# Substitutions in a nanobody against a Myxococcales transporter

Our target was a protein annotated as a transporter from a Myxococcales bacterium, possibly a single domain of it: MNAHRELNELLAKLKPQLLDGPFVFCTLDEQAMPAASNLQPRASVMEPEGLSVVLTEAQARDLGLPYEGVFRCITLTVQSSLEAVGLTAAVATALADDGIAANVIAGRHHDHLLVPQAQASEAMQTLRRLSASVR

Our starting binder was this 116-residue nanobody: EVKLVESGGGLVQPGGSLRLSCAASGSVTILVLMGWYRQTPGKQRDLVADINLIGRANYGDSVKGRFTISRDNTKNTVYLQMNSLKPEDTAVYYCYGLSSSGRGYWGQGTQVTVSS

Predicted complex (target, then binder):
Amino acid sequence: MNAHRELNELLAKLKPQLLDGPFVFCTLDEQAMPAASNLQPRASVMEPEGLSVVLTEAQARDLGLPYEGVFRCITLTVQSSLEAVGLTAAVATALADDGIAANVIAGRHHDHLLVPQAQASEAMQTLRRLSASVR
Amino acid sequence: EVKLVESGGGLVQPGGSLRLSCAASGSVTILVLMGWYRQTPGKQRDLVADINLIGRANYGDSVKGRFTISRDNTKNTVYLQMNSLKPEDTAVYYCYGLSSSGRGYWGQGTQVTVSS
Repeated sequence: MNAHRELNELLAKLKPQLLDGPFVFCTLDEQAMPAASNLQPRASVMEPEGLSVVLTEAQARDLGLPYEGVFRCITLTVQSSLEAVGLTAAVATALADDGIAANVIAGRHHDHLLVPQAQASEAMQTLRRLSASVR
Repeated sequence: EVKLVESGGGLVQPGGSLRLSCAASGSVTILVLMGWYRQTPGKQRDLVADINLIGRANYGDSVKGRFTISRDNTKNTVYLQMNSLKPEDTAVYYCYGLSSSGRGYWGQGTQVTVSS
């Protein structure tokens, strides 16, 4: 089996999609967690500092929650298994080579990238070039 | 330190009304969201209603149209007007507050019992 061939097939079908945004990261403490599900966050992850949640910027502003940066979400519409090797690394490397921070969230069916809002158009171009480069 | 104190619970007949109050005291901390959750034994707390600083409210589906939430920002107090009460509304009702720093606060709870 050829790992390069399998990776190139995934990259060829990457088909990145820029979602409506914008999004921000907020932290909620343990006492706030019962309310967190009612916010319907885009993603959440438990950390020692509290629950990290990805909310729309509008939600965070309506609630007065602090945040430091504004992001857009790019979904990689190719379906990949949790066992796929190299896809996340290739995507993150391509973005890093162009100076774009990528905050990767692995879903059950797709990977999602949160990139700075100012670099979202550039990030889409980088991903399209990456996908084209293996065809 | 924020302390939330509920009042207004009690026993009421089906179809009756109650008004719950919750005052935040002991701090100048701004609560950007205040509201009510309720809990029956063996279950998680469910959202009843919440309201933000500018008066935008959300309601649980089972109470829409029967309950009204409001707040008085000058008194740092949230109110829940509960009309057309049903036996299913029987629960401990907890006041909840969220600060701008993302910290949650809970009251001790007040019992509401709807029974003939």

Every structure and binding outcome here was computed, and none was measured. Residues are numbered sequentially along each chain, without an antibody numbering scheme.

Let's look at the site. The target offered a strand at C26 to L28, a loop residue at D29, and a largely helical stretch from Q31 to L39, followed by Q40. Nearby, helical D62 and L63 led into a loop from G64 to P66.

In the starting model, the binder's CDR1 residues V32 and L33 rested on target L63, and R56 in CDR2 formed a salt bridge with target D62. CDR3 gathered around target D29, with backbone hydrogen bonds from G102 and G104 and a salt bridge from R103. Binder Y37, L47, Y96 and W106 met the target between Q31 and N38.

Each round was compared with the best design up to that point, which I'll call the parent sequence.

## 1. G102S and G104Y

We began with G102S and G104Y, and the predicted interaction lost strength against the parent sequence. Both CDR3 glycines had hydrogen-bonded to target D29 through their backbones, whereas the variant had no reliable placement on the target. Added side chains may have crowded the loop or altered its shape, but we couldn't assign the loss to either substitution. Neither was kept.

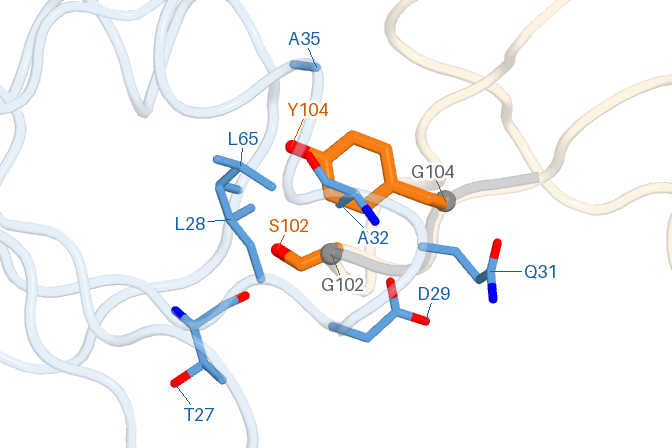
G102S and G104Y are laid onto the earlier design's pose near target L28, D29 and Q31, with old side chains gray, new ones orange and target residues blue. Throughout, dashed lines are the polar contacts of just the one model drawn; some don't hold up in repeat predictions, and the text doesn't count them.

## 2. L33Y

Against the target, the L33Y variant was predicted to perform worse than the parent sequence. This CDR1 leucine had lain against target L63, a simple pairing of hydrophobic side chains. With tyrosine, the binding arrangement was uncertain. Perhaps the rigid ring and its hydroxyl fitted that space poorly. L33 stayed.

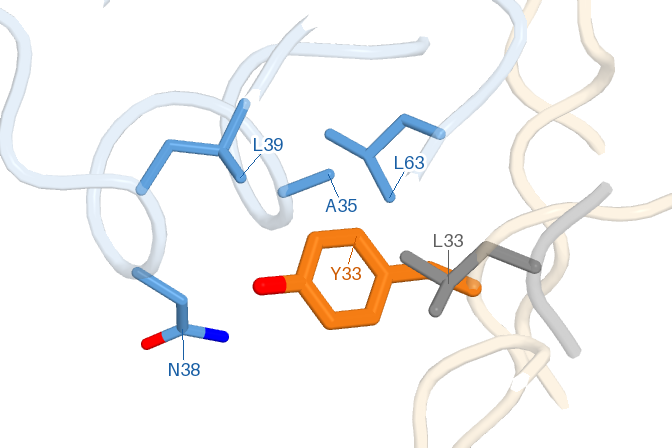
L33Y is shown with target A35, N38, L39 and L63.

## 3. V32Y and I54L

Once V32Y and I54L were in the sequence, predicted affinity was higher. In CDR1, V32 had touched target L63, and the larger tyrosine reached G64 as well. Position 54, in CDR2, made no consistent contact before or after.

Elsewhere, binder N52 gained a hydrogen bond to the backbone of target D62, while binder R56 settled against D62 and binder L98 against L63. Broader coverage of this patch may explain the gain, though neither substitution was tested alone. Both went into the parent sequence.

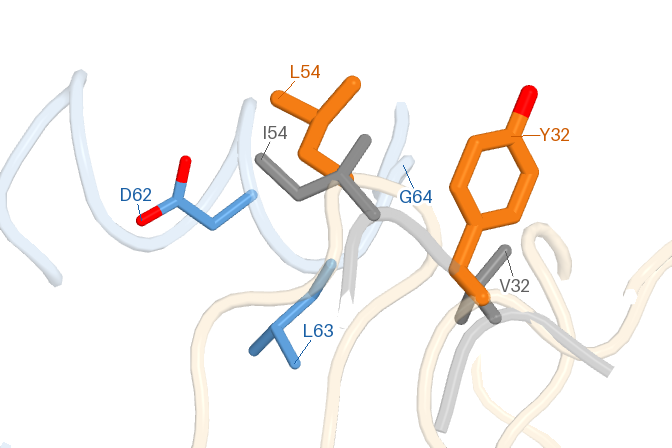
V32Y and I54L are shown with target D62, L63 and G64.

## 4. L33I

L33I left the nanobody a much weaker predicted binder. Where leucine had contacted target L63, isoleucine gave no dependable model of the complex. The two are similarly hydrophobic, but isoleucine branches closer to the backbone, so I would suspect a problem of shape in this particular setting, beside binder Y32. The substitution was dropped.

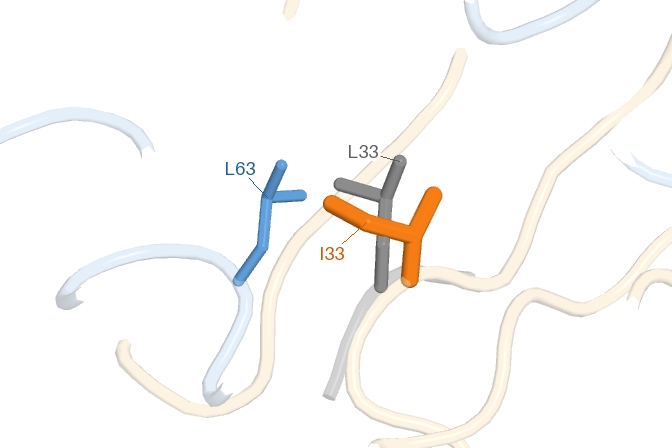
L33I is shown with target L63.

## 5. G102L

G102L sharply weakened predicted binding. The glycine had made a backbone-to-backbone hydrogen bond with target D29, and the leucine variant could not be positioned with confidence. One reading is that this parent's binding arrangement left too little room for a side chain there. G102 remained.

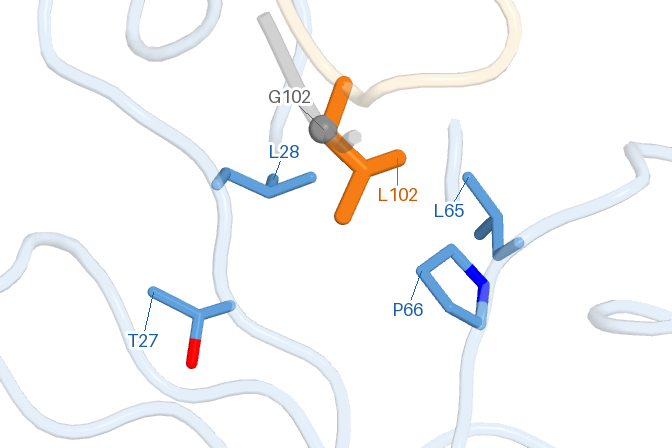
G102L is shown with target T27, L28, L65 and P66.

## 6. L54A and G104A

With L54A and G104A in place, the prediction was that the nanobody plausibly bound worse. L54 had lacked a regular target partner, while the G104 backbone had bonded to target D29. The variant's contacts were unresolved. Even a methyl group might disturb CDR3 at 104, but the shortened side chain at 54 could also have contributed. We carried neither forward.

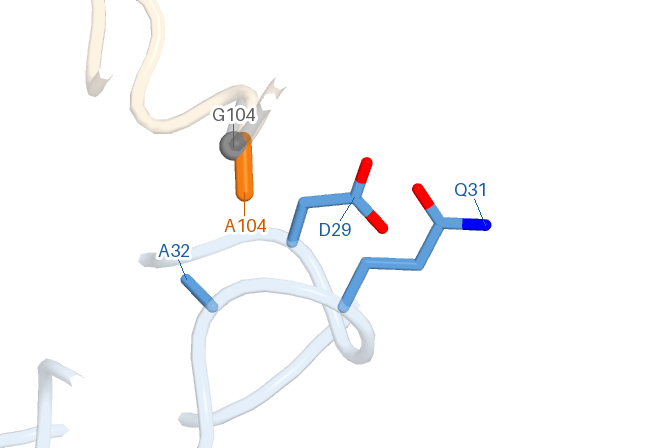
G104A is shown with target D29, Q31 and A32.

## 7. G102R

The modeled interaction of the G102R variant lost a great deal of strength against the parent sequence. No trustworthy pose emerged, so we couldn't tell whether the backbone bond to target D29 survived. Arginine might seem a natural partner for that aspartate, but the neighborhood also held hydrophobic target L28, L65 and P66, probably a poor home for a long, charged side chain. Glycine was retained.

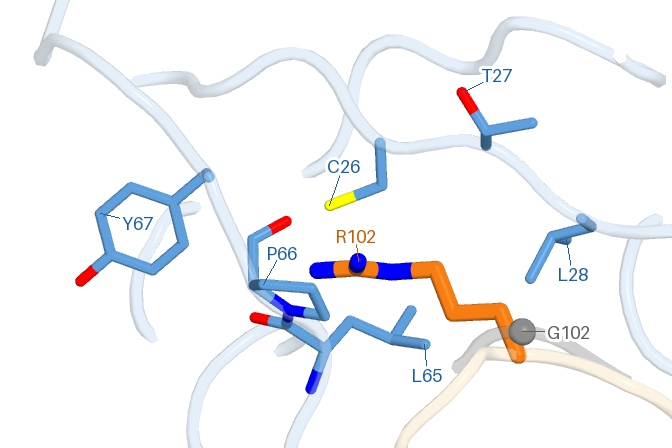
G102R is laid onto the earlier design's pose near target C26, L28, L65 and P66.

## 8. A57T

Against the target, the A57T variant was predicted to perform better than the parent sequence. Neither alanine nor threonine at this CDR2 position held a lasting target contact, although binder Y32 now also leaned on target D62. The contacts don't really explain the gain, which may have been indirect. T57 joined the parent sequence.

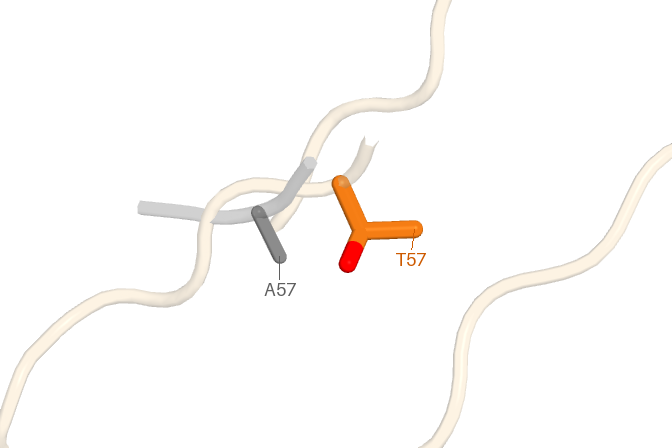
A57T is shown with no target residue close enough to be drawn.

## 9. G102L

Once G102L was in the updated sequence, predicted affinity was far lower. As in round 5, a glycine bonded to the backbone of target D29 gave way to a variant with no convincing placement. Evidently T57 had not been enough to accommodate leucine, and the parent sequence stood.

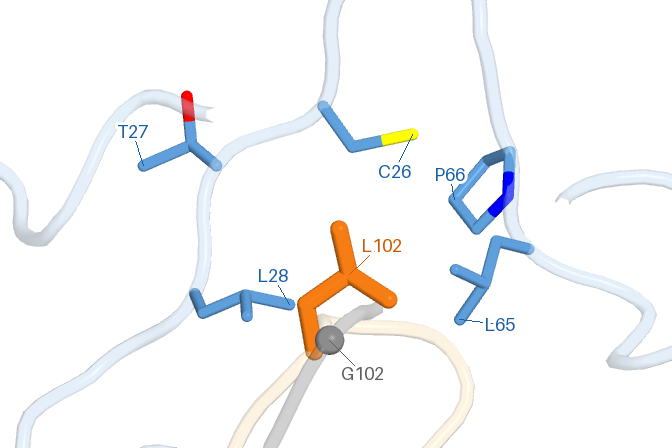
G102L is shown with target C26, T27, L28, L65 and P66.

## 10. S100D

S100D left the nanobody about as good a predicted binder as before. Serine at this CDR3 position only grazed target G64, L65 and P66, and aspartate did likewise. At the edge of the interface, the new charge presumably stayed in water at little cost or benefit. S100 stayed.

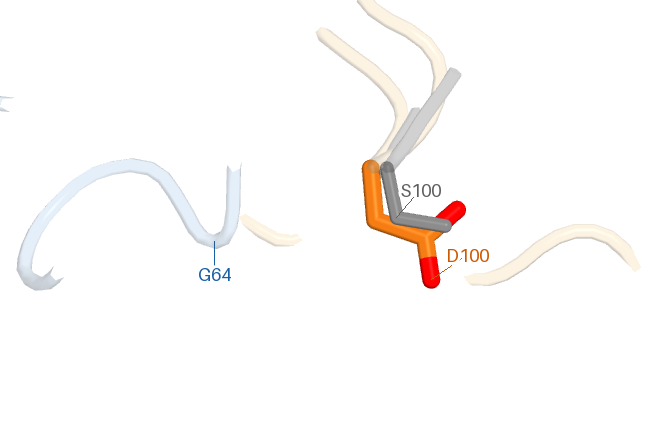
S100D is shown with target G64.

## 11. Y32V, L33I and G102L

Together, Y32V, L33I and G102L improved predicted binding. The nanobody shifted on the target. Binder Y32 had covered target D62, L63 and G64, whereas the restored valine only brushed L63 and L65. Position 33 left target L63, and its isoleucine sat against A35, N38 and L39. Binder L102 now nestled against target C26, L65 and P66, a fitting hydrophobic surface for leucine.

Binder Y37 moved from target A35 to P34, hydrogen-bonding to its backbone, and binder D50 gained a hydrogen bond to target S37. Meanwhile, binder N52 lost its bond to the D62 backbone, and R56 stopped packing against D62.

Remember that L33I and G102L had each been strongly disfavored alone, always with Y32 present. Removing that ring may have allowed a pose that suited both, but only the combination can take credit. All three were carried forward.

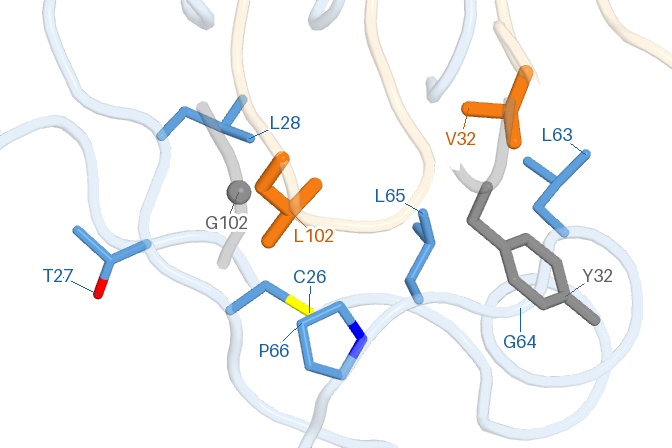
G102L and Y32V are shown with target C26, L28, L63, L65 and P66.

## 12. S100D

With S100D placed in this new parent sequence, the nanobody plausibly bound about the same, according to the prediction. Both serine and aspartate skimmed the target from L63 to P66. The position apparently remained peripheral after the shift, and we kept serine.

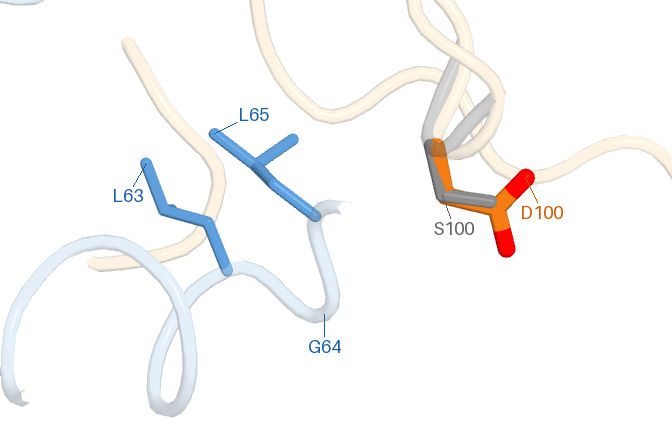
S100D is shown with target L63, G64 and L65.

## 13. L102F

The predicted interaction of the L102F variant lost much of the parent sequence's strength. Phenylalanine kept leucine's contacts with target C26, L65 and P66 and reached L28 too. However, binder D50 lost its hydrogen bond to target S37, and binder N58 lost its bond to the S37 backbone.

The ring may have been too bulky, nudging the nanobody out of place, though these changes alone don't establish why the penalty was so large. L102 was retained.

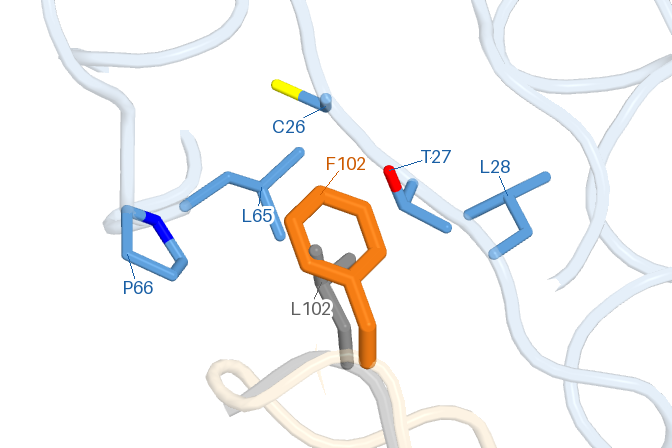
L102F is shown with target C26, L28, L65 and P66.

## 14. Y96N

Against the target, the Y96N variant was predicted to outperform the parent sequence. At the base of CDR3, tyrosine had hydrogen-bonded to the backbones of target Q31 and A32 and lain against P34 and A35. Asparagine kept just the Q31 bond and the P34 contact.

Around it, binder V32 gained packing with target L65 and binder L102 with T27, while binder L98 exchanged A32 for L28. The smaller side chain may have let the hydrophobic surfaces seat more closely. Notice that the bonds from binder D50 and N58 to target S37 disappeared here too, so their loss probably doesn't explain round 13 by itself. N96 entered the parent sequence.

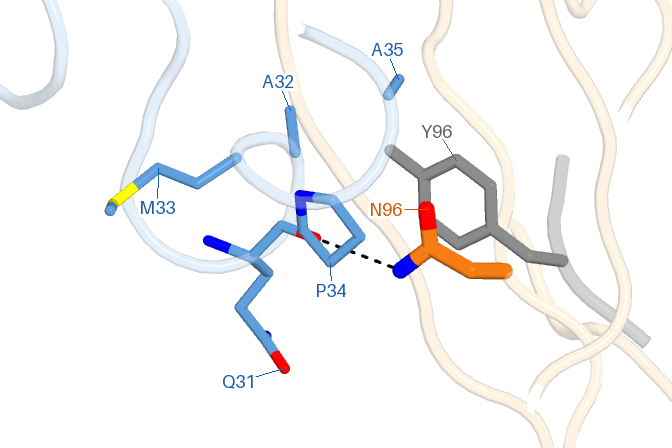
Y96N is shown with target Q31, A32, P34 and A35.

## 15. L53I and S100R

Once L53I and S100R were in the sequence, predicted affinity was essentially unchanged. In CDR2, position 53 only glanced off target L63 with either side chain. Arginine at 100 did more than serine, hydrogen-bonding to the backbone of target L63 and resting on G64.

The bonds from binder D50 and N58 to target S37 returned, but binder V32 lost its packing with target L63 and L65, as did binder L98 with L28. These gains and losses may have canceled. Neither substitution was kept.

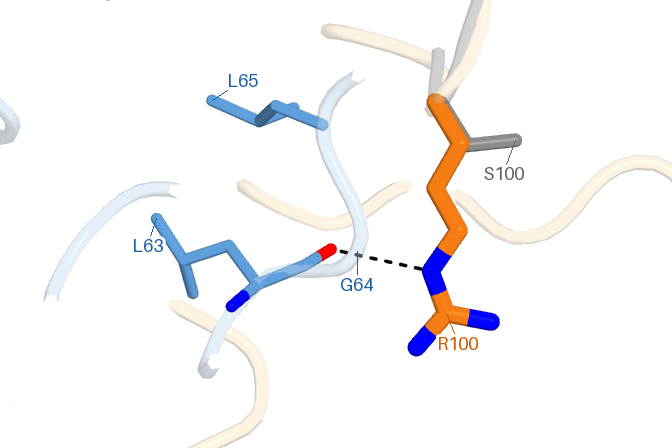
S100R is shown with target L63, G64 and L65.

## What this target wants from a binder

The best design overall came from round 14: EVKLVESGGGLVQPGGSLRLSCAASGSVTILVIMGWYRQTPGKQRDLVADINLLGRTNYGDSVKGRFTISRDNTKNTVYLQMNSLKPEDTAVYYCNGLSSSLRGYWGQGTQVTVSS

It differed from the start by L33I, I54L, A57T, Y96N and G102L. Its predicted binding was far better, and its interface was modeled with confidence.

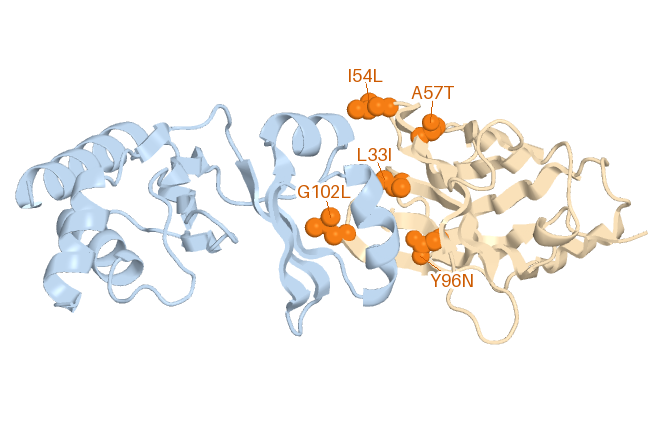
The whole final complex is shown with the target pale blue, the binder pale orange and the side chains that differ from the start as orange spheres.

So what did the predictions favor? First, aliphatic side chains that fitted together. Binder V32 met target L63 and L65, I33 met A35, N38 and L39, and L98 met L28 and A35. Binder L102 covered target C26, T27, L65 and P66. I33 and L102 were favored only when introduced together, alongside V32.

Second, the favored design held target D29 through the binder's backbone at 102 and 104. It paired a compact, polar N96 with the backbone of target Q31, and set aromatic Y37 and W106 against target P34. In CDR2, polar D50, N52 and R56 hydrogen-bonded to target N38, with R56 also reaching Q40, while L54 lay against target D62 and L63.

The predictions argued against phenylalanine at binder position 102 and, in the earlier pose, against arginine there or tyrosine at 33. Glycine was the cautious choice at 104, although it was only ever replaced alongside another substitution. Charge at 100 brought no net benefit. Above all, the predictions favored side chains that suited their neighbors and the pose, even when that meant a smaller residue.